# A nanobody against a peptidase inhibitor family I36 protein

An aspartate sits in a loop of the target, a peptidase inhibitor family I36 protein, and hydrogen-bonds to the backbone of a nanobody's third binding loop, CDR3. Nearby target tyrosines offer broad surfaces for nonpolar contact. All structures and binding changes here are computed predictions, not observations.

Target sequence: MKLRMWPLCAVSALAMLFPVTAAQAAPAAAAPACPGGSVCFYSGSDYSGKSWEWTANSGYRDLPPALHDHVGSFVANTDACFIAYQPTEKRAVHNGDWRRDYRGDFGGRMDGVGPGHC

Starting nanobody: EVQLLESGGGEVQPGGSLRLSCAASGFTFSASQLSWYRQAPGKQREWVSTIFNTGLTLYAESVKGRFTISRDNAKNTLYLQMSSLRAEDTAVYYCATLLSRQRQIAIPSYYDYWGQGTLVTVKP

A model of the two together, with the target as the first chain:
Amino acid sequence: MKLRMWPLCAVSALAMLFPVTAAQAAPAAAAPACPGGSVCFYSGSDYSGKSWEWTANSGYRDLPPALHDHVGSFVANTDACFIAYQPTEKRAVHNGDWRRDYRGDFGGRMDGVGPGHC
Amino acid sequence: EVQLLESGGGEVQPGGSLRLSCAASGFTFSASQLSWYRQAPGKQREWVSTIFNTGLTLYAESVKGRFTISRDNAKNTLYLQMSSLRAEDTAVYYCATLLSRQRQIAIPSYYDYWGQGTLVTVKP
């Protein structure tokens, strides 16, 4: 009786866990629909709270008052430049970028958004 | 006591260039955030461009690539270099400044001081 399968099961389990790690997760699991050519902003983490859509064709815009220093999450379906006024700082954002929790990063101090040529 | 005085407006042909100036006094110019606005006949006052004390510049999409905002802190003067002018650029151009740091720069009601304006006419 030579059924010693525990080494193969352990290797298979590790391989199965590795492919399903969140680092490889599809973007569709991360956010509500956001139109192409837009960045969708949310005041809360995980795409919650007040929302605002910016369309790149509109050019530079101030964030609405509810979102100044208070961008908790975003989905970018276009290149964009995120801007803080004081202290002045720019962050390039690329088509396909997203953050579920951005308030502790640049979202805690950003004031405006414009097209992707920072 | 705060004074802003625009100059350099006039008539120009399509595709032409003008340089507007805004002479400022009565406040600490080098620390200020300064903007150009314009108002065409029958339209609301429209944001054109802002320059921060740090040198950051922002432009409305309708003028980006054609207009350049700049400042000379030694002369207390704000500039707008306009090129590739079009009929839709015809307006009275205003300079404006904020009394304090603000997070909204493209909303006219946040600006406490305005110049009297200078007329730019782009002939058909």

Numbering is sequential along each chain, not by an antibody scheme, and the aspartate is target D62. Every edit is made in the binder, and each variant is compared with the template, the best design so far.

## CDR3 at the aspartate

The predicted affinity conferred by I105F trails the template's. Binder I105 rests against target Y60 and Y85 while its backbone hydrogen-bonds to D62. With phenylalanine, the complex cannot be placed reliably, suggesting that a rigid ring fits less well than a compact, branched chain.

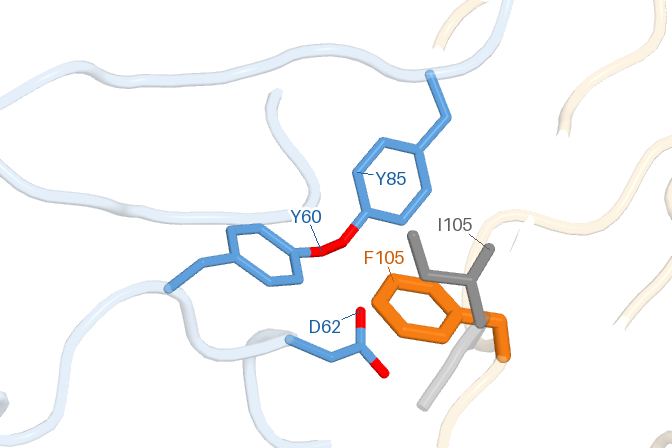
I105F is shown with the old side chain in gray, the new one in orange, and target Y60, D62 and Y85 in blue. In every panel, a dashed line is a polar contact in that particular model; the description keeps to bonds found in a majority of the models.

The modelled grip of the I105Y variant loosens. Tyrosine brings a ring and a hydroxyl to isoleucine's place beside target Y60 and Y85. Again no dependable arrangement emerges, consistent with limited room.

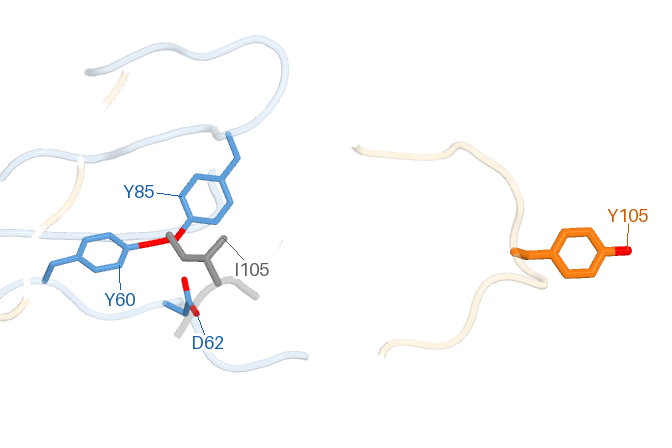
I105Y is laid onto the template's pose beside target Y60, D62 and Y85.

## Around target Y85 and Y60

For the F52W variant, we'd expect binding on par with the template's. In CDR2, F52 leans on target Y85. Tryptophan keeps that contact and reaches T88, while binder L58 meets target I83. The added contact brings no evident benefit, so F52 stays.

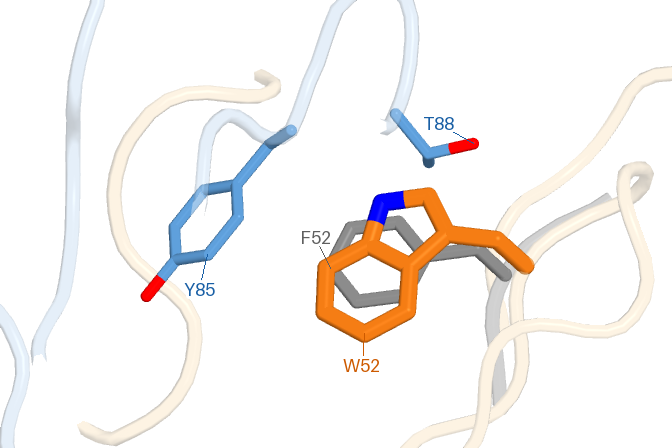
F52W appears with target Y85 and T88.

The computed affinity conferred by S32A about equals the template's. Neither residue at this CDR1 position holds a steady contact with the target, which probably explains why removing the hydroxyl matters little. S32 stays.

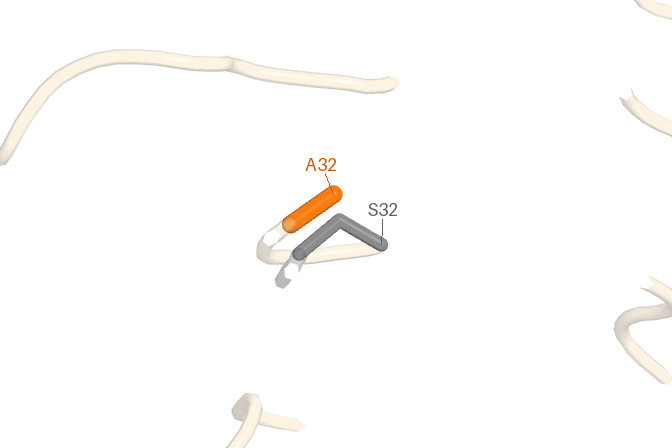
S32A is shown, with no target residue near enough to draw.

The predicted grip of the R101H variant neither tightens nor loosens. Arginine and histidine both just graze target Q86, so a long, charged side chain seems dispensable at this CDR3 position. The edit is not kept.

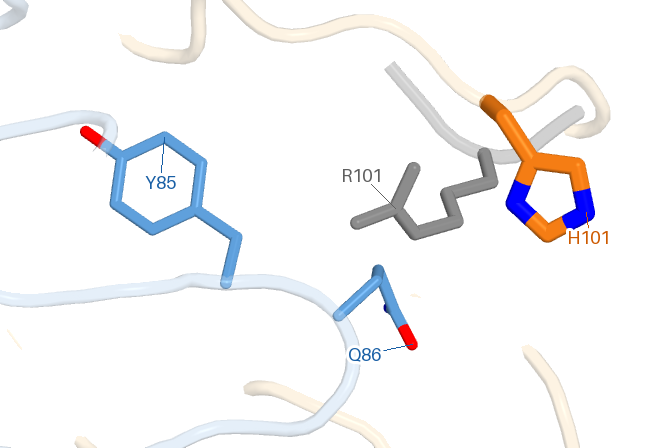
R101H appears with target Y85 and Q86.

For the L58F variant, we'd expect binding far weaker than the template's. L58 in CDR2 lies against target Y60, and with phenylalanine the binder's placement becomes uncertain. Both side chains are hydrophobic, so shape or bulk is the likelier problem.

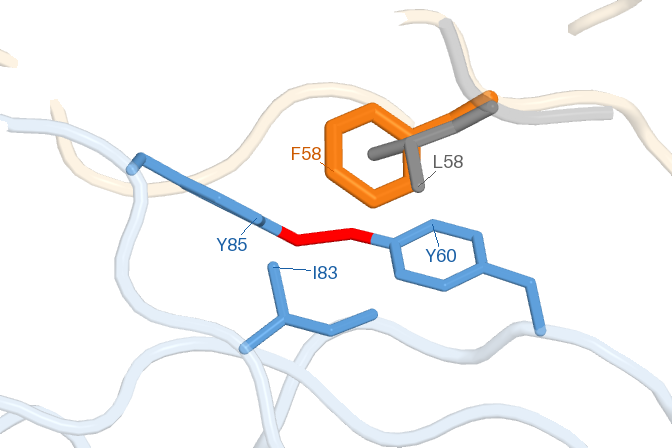
L58F appears with target Y60, I83 and Y85.

## CDR3 along the target loop

The predicted affinity conferred by F52W/Q104L/I105Y falls far below the template's. Binder Q104 touches target D62 and hydrogen-bonds to H68 and the L63 backbone, bonds that a leucine side chain cannot make. The other edits enlarge side chains facing target Y85. Lost polar bonds may compound crowding at 105, but there is no trustworthy structure, and Q104L is not tested alone.

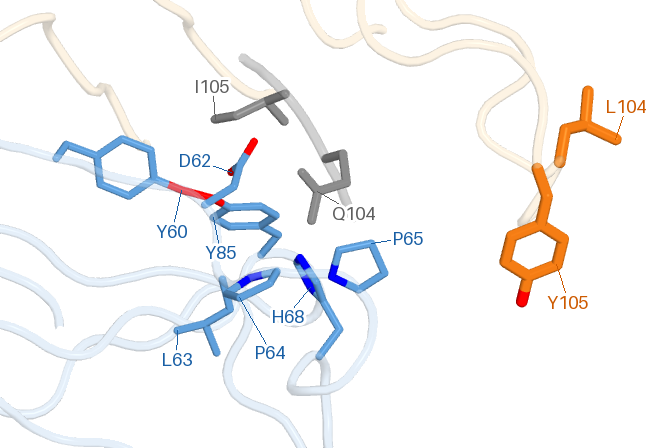
I105Y and Q104L are laid onto the template's pose near target Y60, D62, L63, H68 and Y85.

The modelled grip of the A106F variant tightens. Alanine offers only a backbone hydrogen bond to target D62. Phenylalanine keeps it and spreads across Y60, R61 and D62, plausibly covering surface that a methyl group cannot reach.

Elsewhere, binder F52 gains contact with target T88 and binder L56 with target E89, while binder T57 makes a backbone hydrogen bond with target K90. Binder E61 and I105 lose touch with target G59 and Y60, respectively. A106F joins the template.

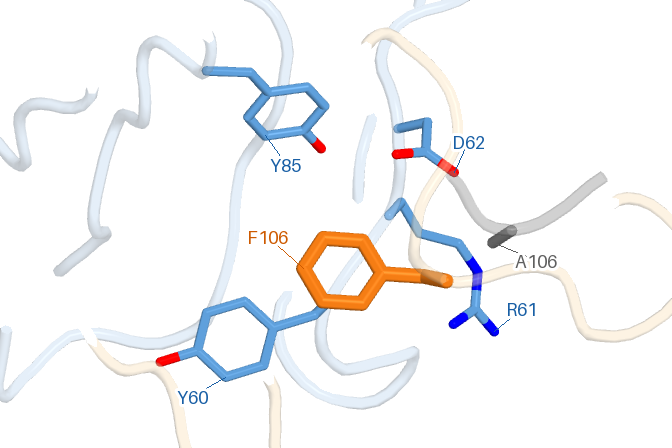
A106F appears with target Y60, R61, D62 and Y85.

For the I107N variant, we'd expect binding stronger than the template's. Both residues only brush target D62, although binder framework residue E61 gains a hydrogen bond to target H117. A polar amide may suit a position with so little to bury against, but the local contacts do not explain the gain. I107N is carried forward alongside A106F.

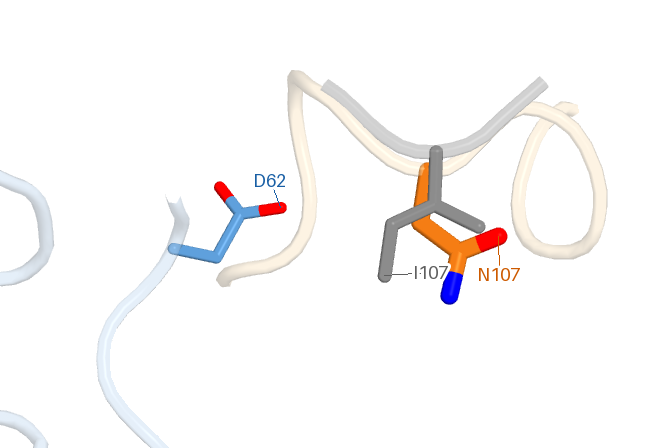
I107N appears with target D62.

## CDR2 and CDR3 across the site

The computed affinity conferred by T57P/L58I/R103Y trails the template's. Proline, which has no backbone NH, loses the hydrogen bond that T57 makes with target K90. Where L58 nestles against target Y60, I83 and K90, isoleucine merely skims K90. Binder Y103 keeps the backbone bond to target H68 and touches H68 and D111, but gives up arginine's salt bridges to D69 and D111. Any of these losses could contribute.

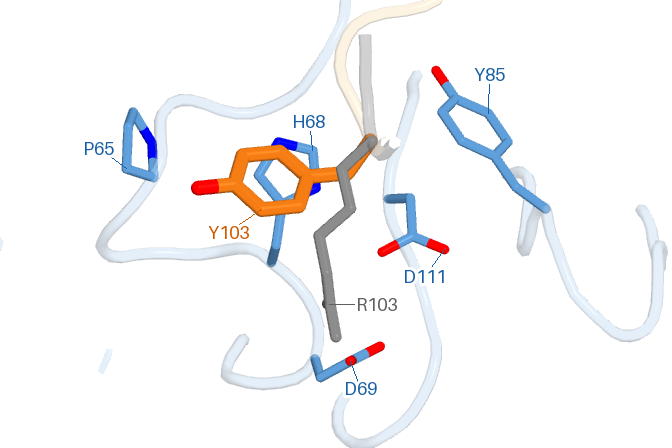
R103Y appears with target P65, H68, D69, Y85 and D111.

The predicted grip of the Q104H/I105H/F106I variant loosens sharply. In the template, this stretch runs along target D62, with Q104 bonding to target H68, I105 touching Y85, and F106 covering Y60 and R61. The variant has no reliable placement. Its polar histidine rings may fit poorly, but no single edit can be blamed.

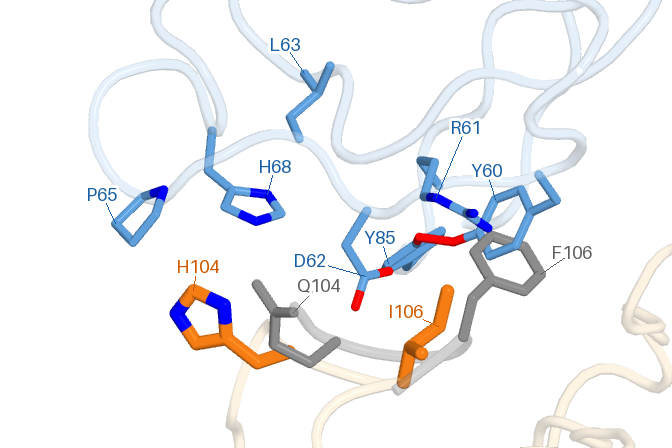
F106I and Q104H appear with target residues including Y60, R61, D62 and H68.

For the I105D variant, we'd expect binding far weaker than the template's. Aspartate removes isoleucine's nonpolar surface from beside target Y85 and brings a negative charge near target D62. No convincing complex results, so repulsion and the cost of burying a charge are only inferences.

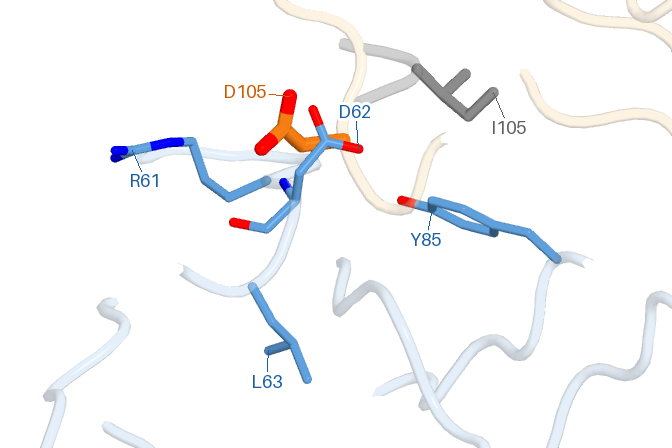
I105D is laid onto the template's pose near target R61, D62, L63 and Y85.

The predicted affinity conferred by F106T roughly matches the template's. Threonine gives up target R61 but still touches Y60 and D62, keeps the backbone bond, and adds a side-chain hydrogen bond to D62. Binder Q104 regains its bond to the target L63 backbone, while CDR2 loses contacts with target E89 and K90. Polar bonding seems to offset the lost surface. The template keeps F106.

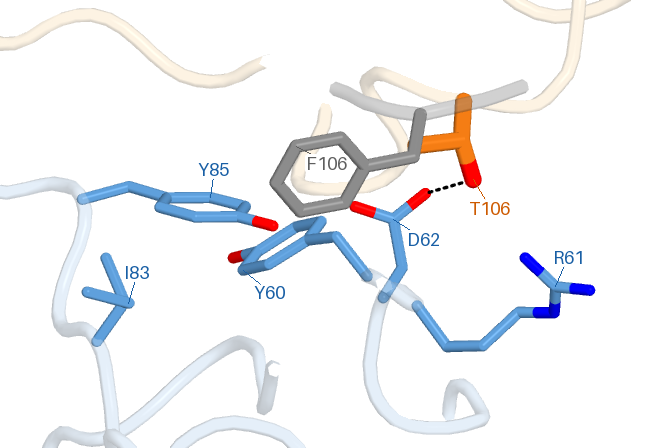
F106T appears with target Y60, R61, D62, I83 and Y85.

## The flanks at target H68, I83 and Q86

The modelled grip of the F52N/L58Y/R103V variant loosens greatly. The edits remove a ring from beside target Y85 and T88, put a ring in leucine's place by Y60, I83 and K90, and delete the charge that pairs with D69 and D111. The resulting structure is uncertain, and these effects cannot be separated.

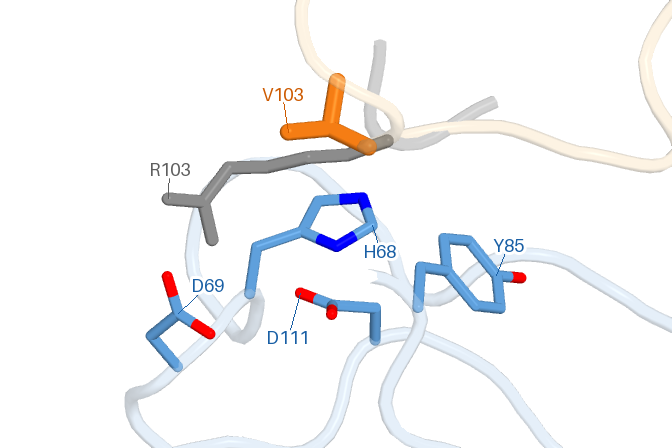
R103V appears with target H68, D69, Y85 and D111.

For the L58E variant, we'd expect binding far weaker than the template's. Leucine contacts target Y60, I83 and K90. Glutamate could in principle pair with the lysine, but no credible arrangement emerges. The largely nonpolar surface of Y60 and I83 is probably a poor home for a carboxylate.

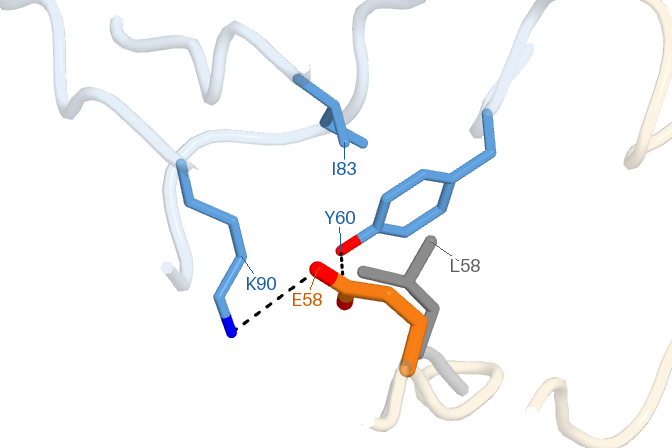
L58E appears with target Y60, I83 and K90.

The predicted affinity conferred by Q33F/R103Y/F106T far exceeds the template's. In CDR1, Q33 hardly reaches target Q86, whereas phenylalanine settles against both Y85 and Q86. Binder Y103 rests on target H68, without arginine's backbone bond or its salt bridges to D69 and D111. T106 again trades contact with target R61 for a side-chain bond to D62.

Nearby, binder Q102 gains a hydrogen bond to target Q86, and binder Q104 bonds to the target L63 backbone and touches P65. CDR2 again sheds contacts with target E89 and K90. Since F106T alone changes little, the gain presumably involves one or both new rings, perhaps in concert with threonine, but no variant isolates either ring. All three edits are kept.

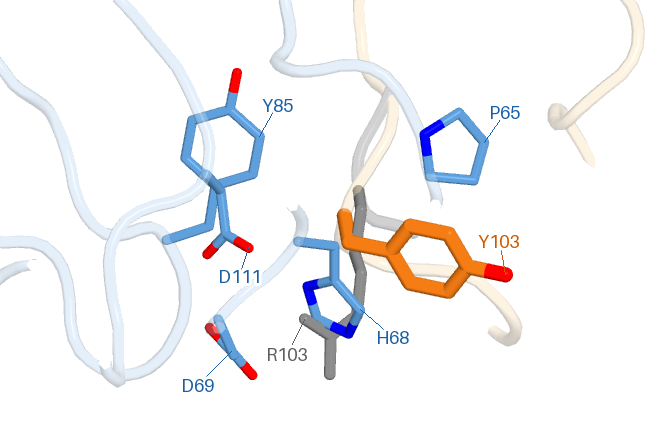
R103Y appears with target P65, H68, D69, Y85 and D111.

## The whole interface

The best design overall carries Q33F/R103Y/A106T/I107N relative to the start and is predicted to bind far more strongly.

Its sequence: EVQLLESGGGEVQPGGSLRLSCAASGFTFSASFLSWYRQAPGKQREWVSTIFNTGLTLYAESVKGRFTISRDNAKNTLYLQMSSLRAEDTAVYYCATLLSRQYQITNPSYYDYWGQGTLVTVKP

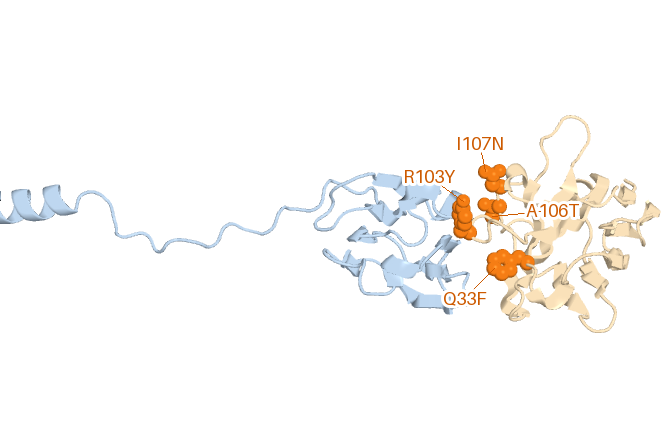
The final complex is shown with the target in pale blue, the binder in pale orange, and side chains that differ from the start as orange spheres.

The predictions favor a CDR3 whose backbone bonds to target D62 at binder positions 105 and 106, with Q104 reaching the target L63 backbone. Position 106 does well with a side chain that contacts target Y60, either broad phenylalanine or hydrogen-bonding threonine. At 107, asparagine is preferred to isoleucine.

Around this core, binder W47 and L58 lie against target Y60, while F52, T54 and L56 meet target T88. Position 52 accepts phenylalanine or tryptophan. Aromatic residues at 33 and 103, facing target Y85 and H68 respectively, are favored as a set with T106.

Above all, the predictions favor keeping the aliphatic side chains of L58 and I105, and avoiding rings or negative charges at either position.